# Fitting a nanobody to a surface-adhesin protein E-like domain

The surface covered by this nanobody is mostly β-strand, with a helical patch and some loop residues alongside. It belongs to a surface-adhesin protein E-like domain-containing protein from a Betaproteobacteria bacterium.

Target sequence: MRKLILLGLFAAMPVWADWSFIAKTEAFNLYGEANTKRKTGNTVRLWSMADYNAVQSIRLPPPLLWTNYQSMRELKEFDCATRQHRSVKTLLFAGRLAKGEPLYGFESAGAFAPVAAAPLDEAQFQYACK

Starting nanobody: QVQLQESGGGLVQAGGSLRLSCAASGGTLSNSTMGWFRQAPGKEREFVAASNPIIGSTYYADSVRGRFTISRDNAKNTVYLEMNSLKPEDTAVYYCAANWPSFSGATTPGEYQFWGQGTQVTVSS

Backbone model:
Amino acid sequence: MRKLILLGLFAAMPVWADWSFIAKTEAFNLYGEANTKRKTGNTVRLWSMADYNAVQSIRLPPPLLWTNYQSMRELKEFDCATRQHRSVKTLLFAGRLAKGEPLYGFESAGAFAPVAAAPLDEAQFQYACK
Amino acid sequence: QVQLQESGGGLVQAGGSLRLSCAASGGTLSNSTMGWFRQAPGKEREFVAASNPIIGSTYYADSVRGRFTISRDNAKNTVYLEMNSLKPEDTAVYYCAANWPSFSGATTPGEYQFWGQGTQVTVSS
């Protein structure tokens, strides 16, 4: 039961400085969307955006099949007390910087799991929980 | 719906090698996070290896690092686990698992949406 979620409300949002650099890889820059950060107790909910240097390809279910994208947003929850996280939602975008309407979305049913001891996972946790 | 089928299990002597395969149907795995897990009798399912092509990372349990290699063949819609220098403690049912694209390492069973049926690996001393 996965559904594509339309984000029409965000198409008209005012421009402001809402992205903070988290990390760089060979393939993309990762940014946190600071204005979407929400804390409830020890849990932080945060959108992040990967802005790819080159076009990426993914095979989606029909009718989309092979689809090109160049940026991606992910909504994650972090438990800052226990160093756990989970994926909630992922959105793909045709162009850079997550502009326009998403091409496709995934809603995850992922359970909380320990933050991996790897640079990108650690950088995201430090950004969310500091 | 994505369905996963493992193959390549069997009986092998300690120090030997084995290659497990995981074929997908009903969808493609080319950008999905893929993991291998194993379960010995009376034990919980434990992490073995994972590949996240979105972030370009691979992850291995400490007990298998340097001995096992996860790889992909997208043309065949198949993921492999190359197992070298096998030990009796590697004896288990091995499961392939897959999830949607994510920025996260996925080293626990609860992070995976799709599971195979398992293949038995037995390492004799």
């Amino acid at each position: 039961m996965r559904k594509l979620i339309l984000l029409g409300l965000f198409a008209a949002m005012p421009v402001w400085a809402d992205w903070s650099f988290i990390a760089k890889t060979e393939a993309f820059n990762l940014y946190g969307e600071a204005n979407t950060k929400r804390k409830t107790g020890n849990t932080v909910r945060l959108w992040s955006m990967a802005d790819y240097n080159a076009v990426q390809s993914i095979r989606l279910p029909p009718p989309l099949l092979w689809t090109n994208y160049q940026s991606m947003r992910e909504l994650k929850e972090f438990d800052c007390a226990t160093r756990q996280h989970r994926s909630v939602k992922t959105l793909l975008f045709a162009g850079r910087l997550a502009k326009g309407e998403p091409l496709y979305g995934f809603e995850s049913a992922g359970a909380f799991a320990p933050v991996a001891a790897a640079p990108l996972d650690e950088a995201q946790f430090q950004y969310a929980c500091k | 719906q994505v369905q996963l089928q493992e193959s390549g299990g069997g009986l092998v002597q300690a120090g030997g090698s084995l290659r497990l395969s995981c074929a997908a149907s009903g969808g493609t795995l080319s950008n999905s996070t893929m993991g291998w897990f194993r379960q010995a009798p009376g034990k919980e399912r434990e992490f073995v290896a994972a590949s996240n092509p979105i972030i370009g990372s691979t992850y291995y349990a400490d007990s298998v690092r340097g001995r096992f290699t996860i790889s992909r063949d997208n043309a065949k819609n198949t993921v492999y686990l190359e197992m070298n220098s096998l030990k009796p403690e590697d004896t288990a049912v091995y499961y392939c698992a897959a999830n949607w694209p994510s920025f996260s390492g996925a080293t626990t069973p609860g992070e995976y949406q799709f599971w195979g049926q398992g293949t038995q690996v037995t390492v004799s001393s």

All structures and outcomes here are computed predictions, untested by experiment. Numbering is sequential along each chain and follows no antibody scheme. Each candidate is made from, and compared with, the working design, meaning the best so far.

## CDR3 along the target's strands and loop

The binder's P101 rests against target F106, and its backbone hydrogen-bonds to target T90. What does P101→F do?

Prediction: The mutation is expected to hurt, so proline stays. No reliable binding pose emerges, perhaps because CDR3 depends on proline's rigidity for its shape.

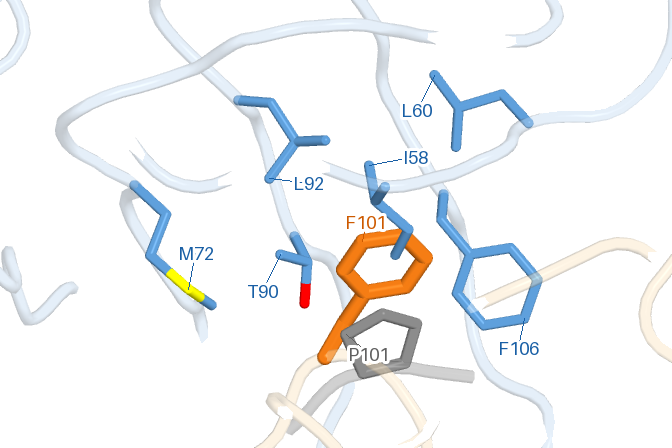
P101→F is shown near target M72, T90 and F106, with the old side chain gray, the new one orange and target residues blue. Only one of the repeated predictions is pictured each time, with dashes for its possible hydrogen bonds; the text goes by what most predictions agree on, which may be fewer bonds.

The binder's S102 hydrogen-bonds to target E74. How does S102→A fare?

Prediction: Predicted affinity decreases, and serine is kept. The candidate cannot be placed with confidence. Alanine has no hydroxyl to offer the acidic E74 and probably supplies nothing in exchange.

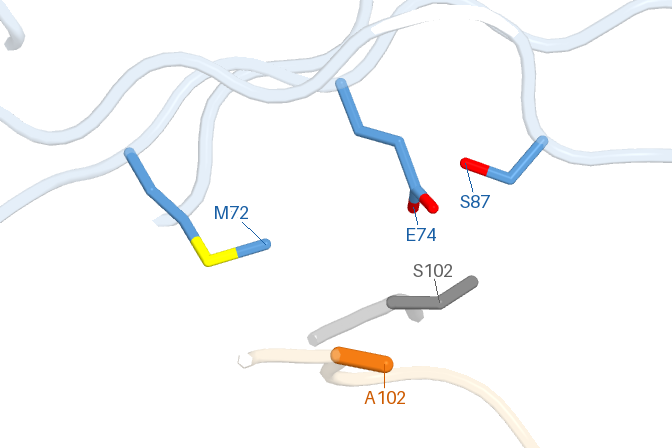
S102→A is shown with target M72, E74 and S87.

The binder's S104 hydrogen-bonds to target K76. What follows from S104→T?

Prediction: Predicted affinity is about the same, and the working design stands. Threonine lies against target H85 instead of bonding to K76, possibly an even trade.

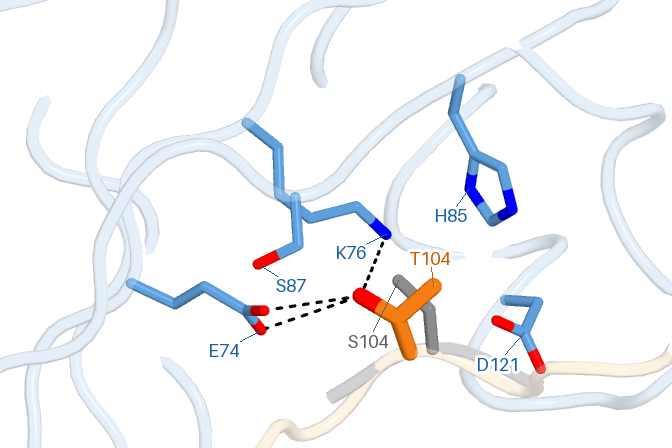
S104→T is shown with target E74, K76 and H85.

The binder's T108 sits against A113 in a target loop. What is the effect of T108→I?

Prediction: The calculation disfavors it, and it is dropped. The pose is uncertain, but a larger, wholly nonpolar side chain may fit poorly beside this loop.

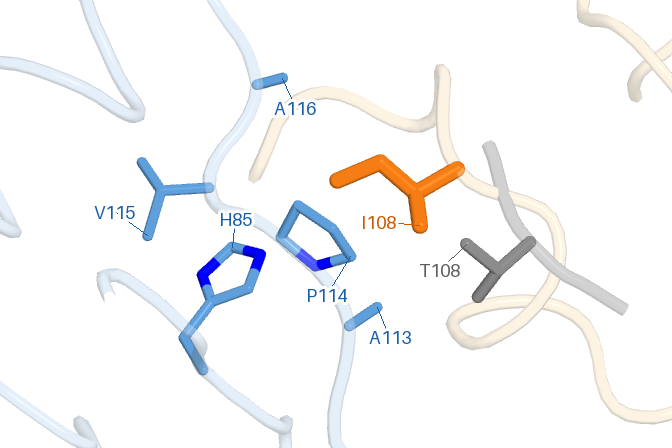
T108→I is shown beside target H85, A113 and P114.

What if the binder's S102, the partner of target E74, undergoes S102→H?

Prediction: Histidine is expected to hurt, so serine remains. No dependable pose results. The rigid ring may be unable to reproduce serine's hydrogen bond or reach a substitute.

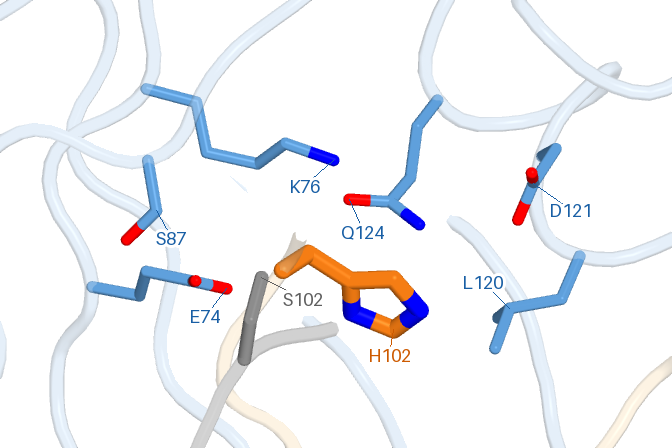
S102→H is shown among target E74, K76 and S87.

## CDR1 beside a target tryptophan

The binder's S30 lies against target W66. How does S30→Y compare?

Prediction: Modelled affinity decreases, and the mutation is set aside. Aromatic rings can stack, but this complex is too uncertain for contacts to explain the result.

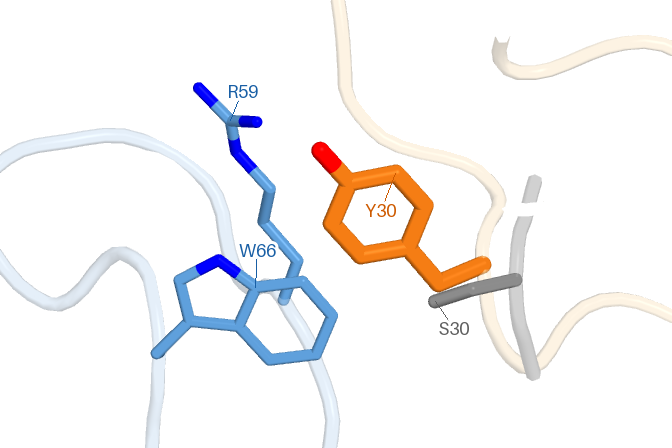
S30→Y is overlaid on the earlier design's pose, near target R59 and W66.

## CDR3 across the helical patch, strands and loop

The binder's G105 hydrogen-bonds through its backbone to D121 in a target helix. What does G105→H bring?

Prediction: Predicted affinity increases greatly, and this becomes the working design. Histidine keeps the backbone bond, nestles against target A118 and D121, and adds a side-chain hydrogen bond to D121. Elsewhere, binder S30 gains a hydrogen bond to the backbone of target R59. The ring probably fills space that glycine leaves empty while giving the carboxylate a polar partner.

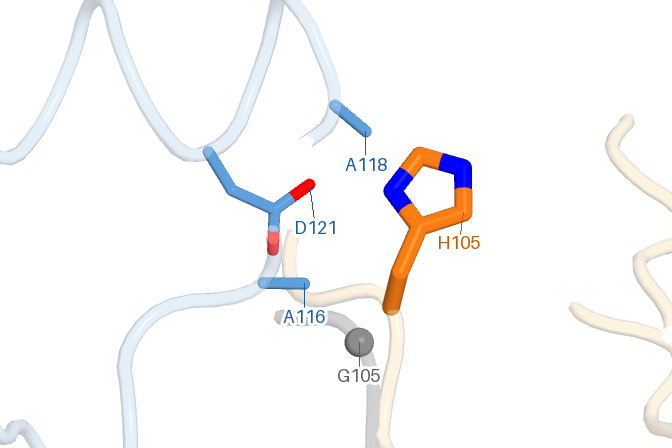
G105→H is shown with target A116, A118 and D121.

The binder's E111 leans on target A113. What happens with the charge reversal E111→K?

Prediction: It is strongly disfavored, so glutamate stays. No trustworthy pose is found. The contact with alanine does not explain this, though nearby target H85 may prefer an acidic neighbor.

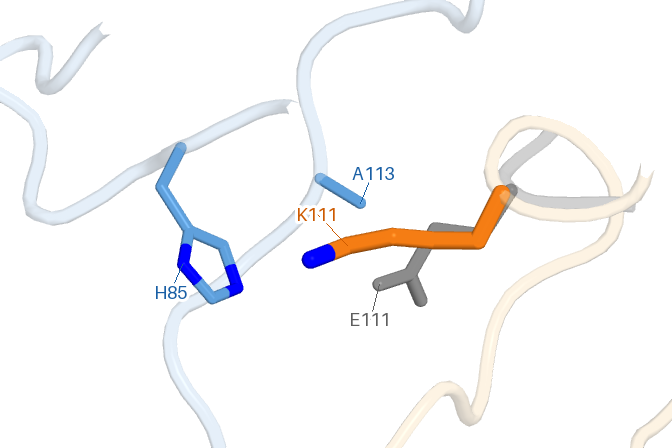
E111→K is shown beside target H85 and A113.

With H105 in place, the binder's S102 still bonds to target E74. What comes of S102→R?

Prediction: Expected affinity hardly changes, and serine is retained. Arginine contacts target S87 and hydrogen-bonds to target S108 in place of E74, while binder S104 loses its bond to target K76. The long, flexible chain may recover enough to offset those losses. Alanine and histidine were tried before H105 arrived, so the comparison with them is imperfect.

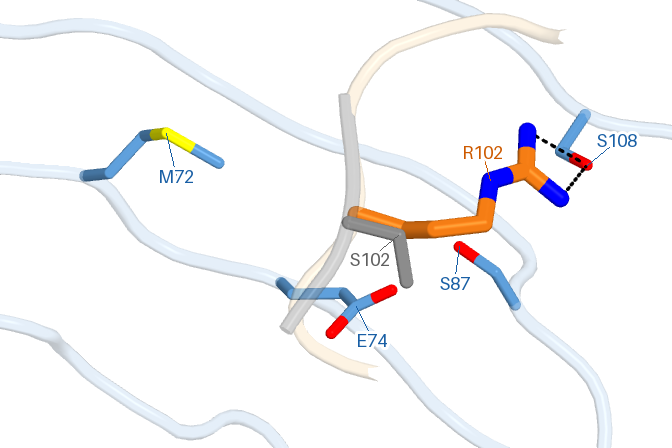
S102→R is shown with target E74, S87 and S108.

The binder's P101 still meets target T90 and F106. How does the polar mutation P101→T fare?

Prediction: Computed affinity falls sharply, and proline is kept. The binder has no convincing placement. Threonine lacks the ring that restrains proline's backbone, which may loosen the loop.

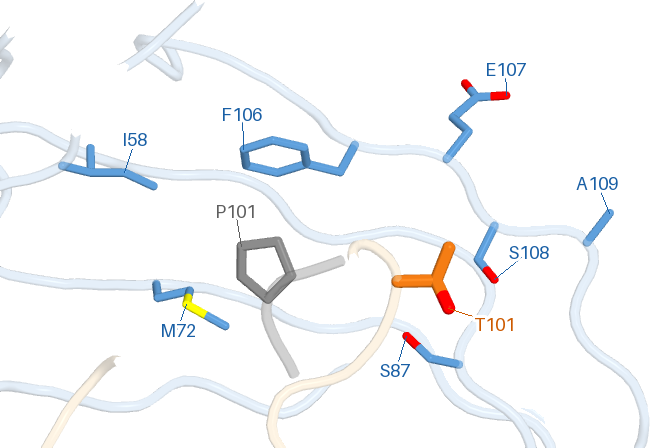
P101→T is overlaid on the earlier design's pose, near target I58, M72 and F106.

What about P101→G, which removes the binder side chain touching target F106?

Prediction: This is expected to hurt badly and is not adopted. Again the pose is unresolved. Glycine probably sacrifices both nonpolar contact and backbone stiffness.

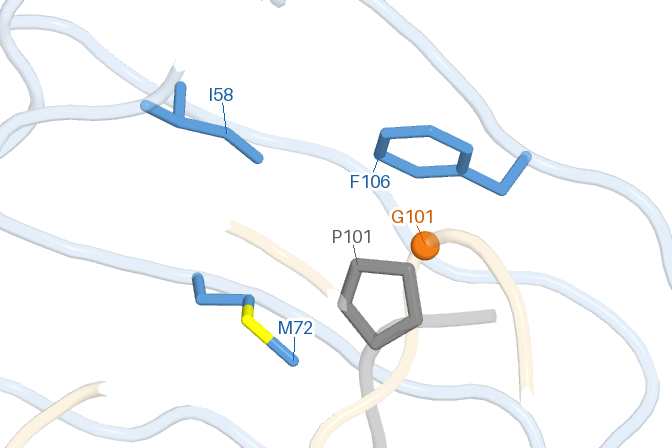
P101→G is overlaid on the earlier design's pose, with target I58, M72 and F106.

The binder's H105 touches target A118 and bonds to target D121 through both backbone and side chain. What does H105→I do?

Prediction: Predicted affinity decreases, so histidine stays. Isoleucine keeps the backbone bond and touches target A116, but gives up histidine's other contacts. Binder I54 also loses its backbone bond to target Y52. Nonpolar bulk seems a poor substitute for a hydrogen-bond donor beside D121.

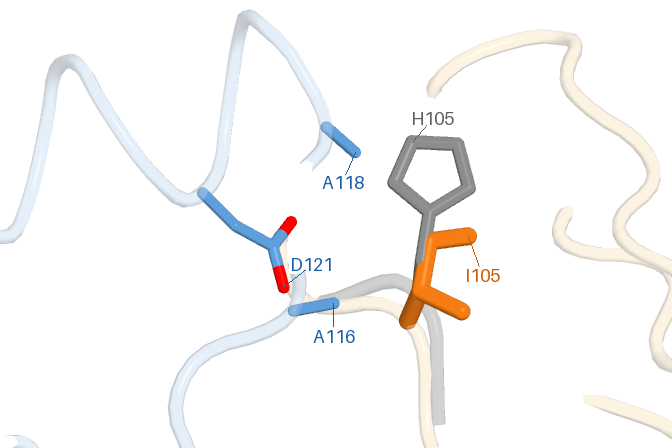
H105→I is shown with target A116, A118 and D121.

How does H105→L fare at that same binder position, where histidine engages target A118 and D121?

Prediction: The calculation strongly disfavors it, and histidine again remains. Leucine retains only the backbone bond to D121, and binder F103 loses its backbone bond to target Q124. Lacking even isoleucine's contact with target A116 may contribute to the larger drop.

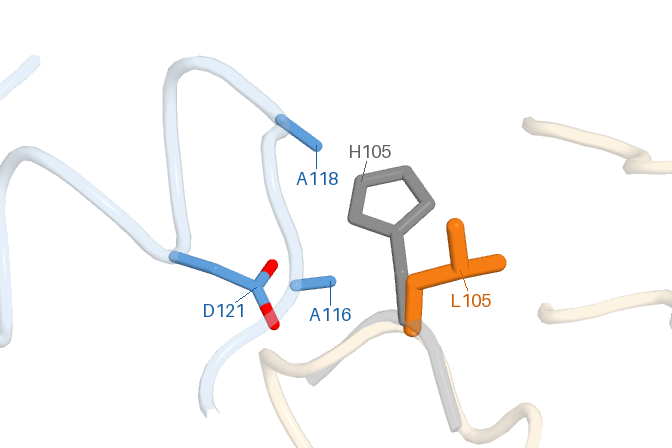
H105→L is shown beside target A116, A118 and D121.

The binder's T108 rests on target A113. What results from T108→S?

Prediction: The mutation is expected to help and joins H105 in the working design. Serine only grazes target A113 and P114, so added contact is an unlikely explanation. Together with the isoleucine result, this suggests that a small side chain lets the loops settle together more easily.

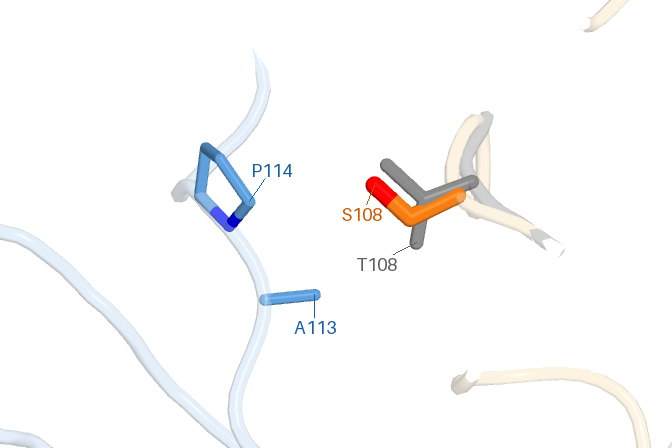
T108→S is shown next to target A113 and P114.

In this working design, binder P101 touches target M72 and F106, with its backbone bonded to target T90. What does P101→V change?

Prediction: A large decrease in predicted affinity leaves proline in place. The binder shifts, and valine keeps only the F106 contact. Binder H105 gains contact with target L120, while binder N31 loses a hydrogen bond to target Y69. Similar size apparently cannot replace proline's geometry.

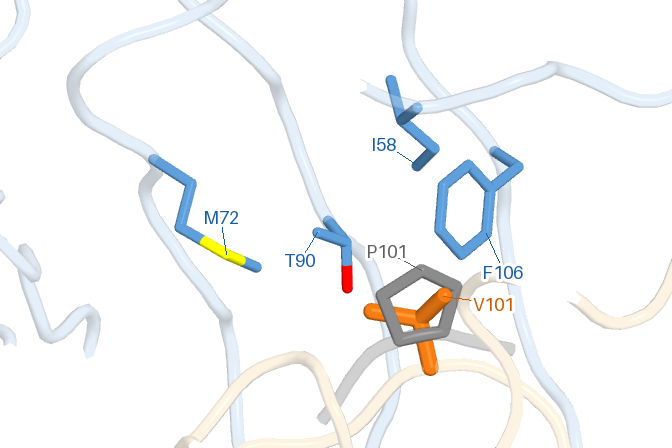
P101→V is shown with target I58, M72, T90 and F106.

The binder's F103 sits among target L30, A50, M72 and E74, with backbone hydrogen bonds to target E74 and Q124. How does F103→L compare?

Prediction: The calculation favors it, and it is carried forward. Leucine preserves the backbone bonds and the contacts with A50, M72 and E74, and touches target F28 instead of L30. Binder I54 loses contact with target M72. A smaller, branched side chain may fit this largely nonpolar patch better than a flat ring.

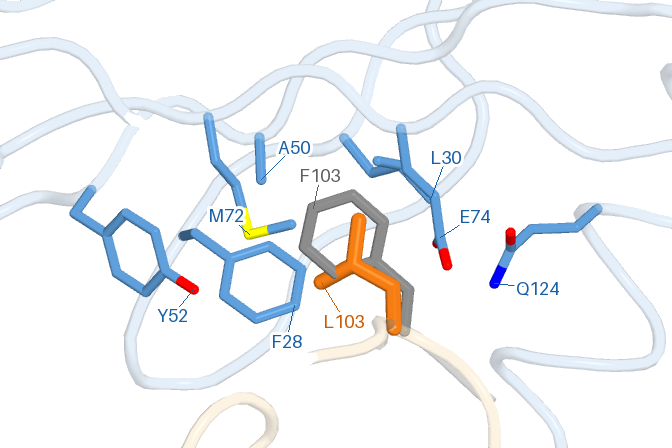
F103→L is shown among target F28, L30, A50, M72 and E74.

Next to that leucine, binder P101 meets target T90 and F106. What is the effect of P101→L?

Prediction: It is expected to hurt, and the working design is unchanged. Leucine spreads across target I58, T90, L92, Y104 and F106, but the backbone bond to T90 disappears, as does the bond from binder S30 to target R59. Broader contact apparently does not repay the lost hydrogen bonds and rigidity.

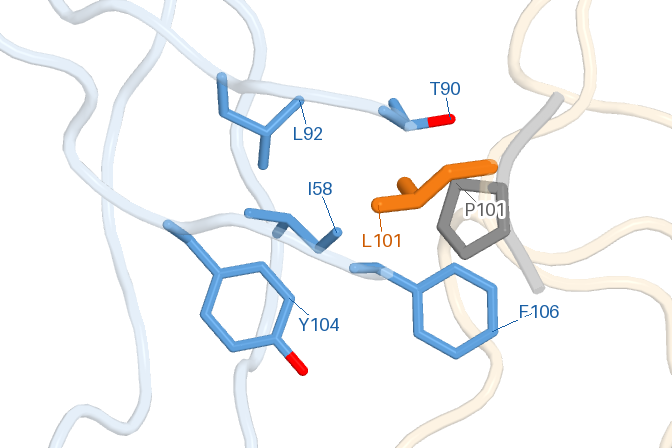
P101→L is shown with target I58, T90, L92, Y104 and F106.

What if P101→K puts a charge where the binder's proline meets target T90 and F106?

Prediction: Modelled affinity drops steeply, and proline stays. No pose is well supported. A flexible, charged chain probably suits neither the loop's shape nor its mostly nonpolar surroundings.

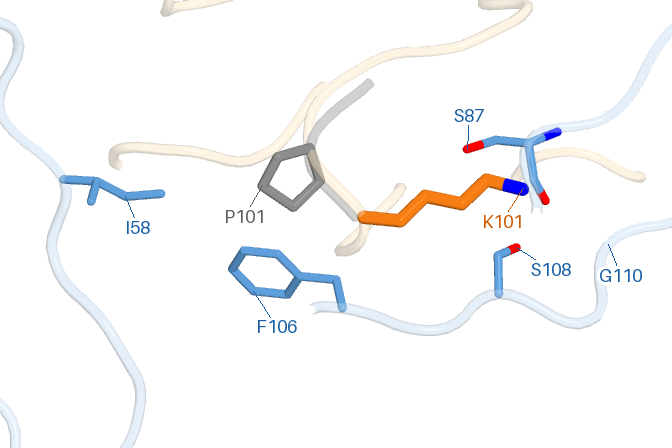
P101→K is overlaid on the earlier design's pose, near target I58, S87 and F106.

## The whole interface

The best design carries G105→H + T108→S + F103→L. Its predicted affinity is far higher than the starting nanobody's, and its interface is modelled with confidence.

Final nanobody: QVQLQESGGGLVQAGGSLRLSCAASGGTLSNSTMGWFRQAPGKEREFVAASNPIIGSTYYADSVRGRFTISRDNAKNTVYLEMNSLKPEDTAVYYCAANWPSLSHATSPGEYQFWGQGTQVTVSS

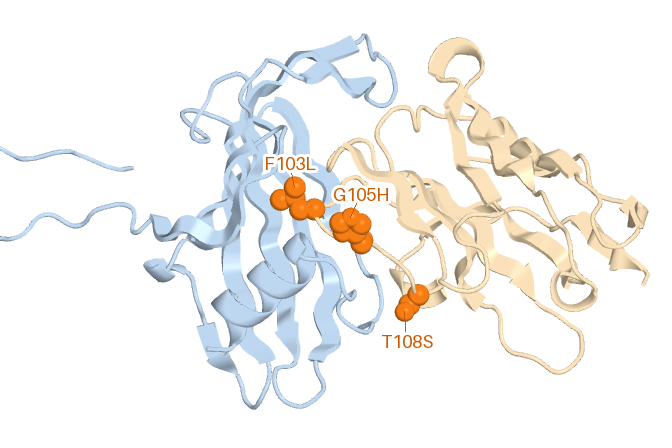
The final complex is shown with the target pale blue, the binder pale orange and the side chains that differ from the start as orange spheres.

The predictions favor an interface carried by CDR3, with supporting contacts from CDR1 and CDR2. At binder position 101 they favor proline, against target F106 and bonded to target T90, over every replacement tried. At 103 they prefer leucine to phenylalanine for the patch around target F28, A50 and M72. At 105 they favor histidine, which both fits against target A118 and hydrogen-bonds to target D121.

Around that core, the calculation favors a small serine at binder position 108 and retains glutamate at 111, which hydrogen-bonds to target H85 in the final model. Serine suits binder positions 102 and 104, facing target E74 and K76, although arginine at 102 and threonine at 104 are tolerated. On the binder, the predictions argue against replacing P101, and against alanine or histidine at 102, isoleucine or leucine at 105, isoleucine at 108, lysine at 111 and tyrosine at 30.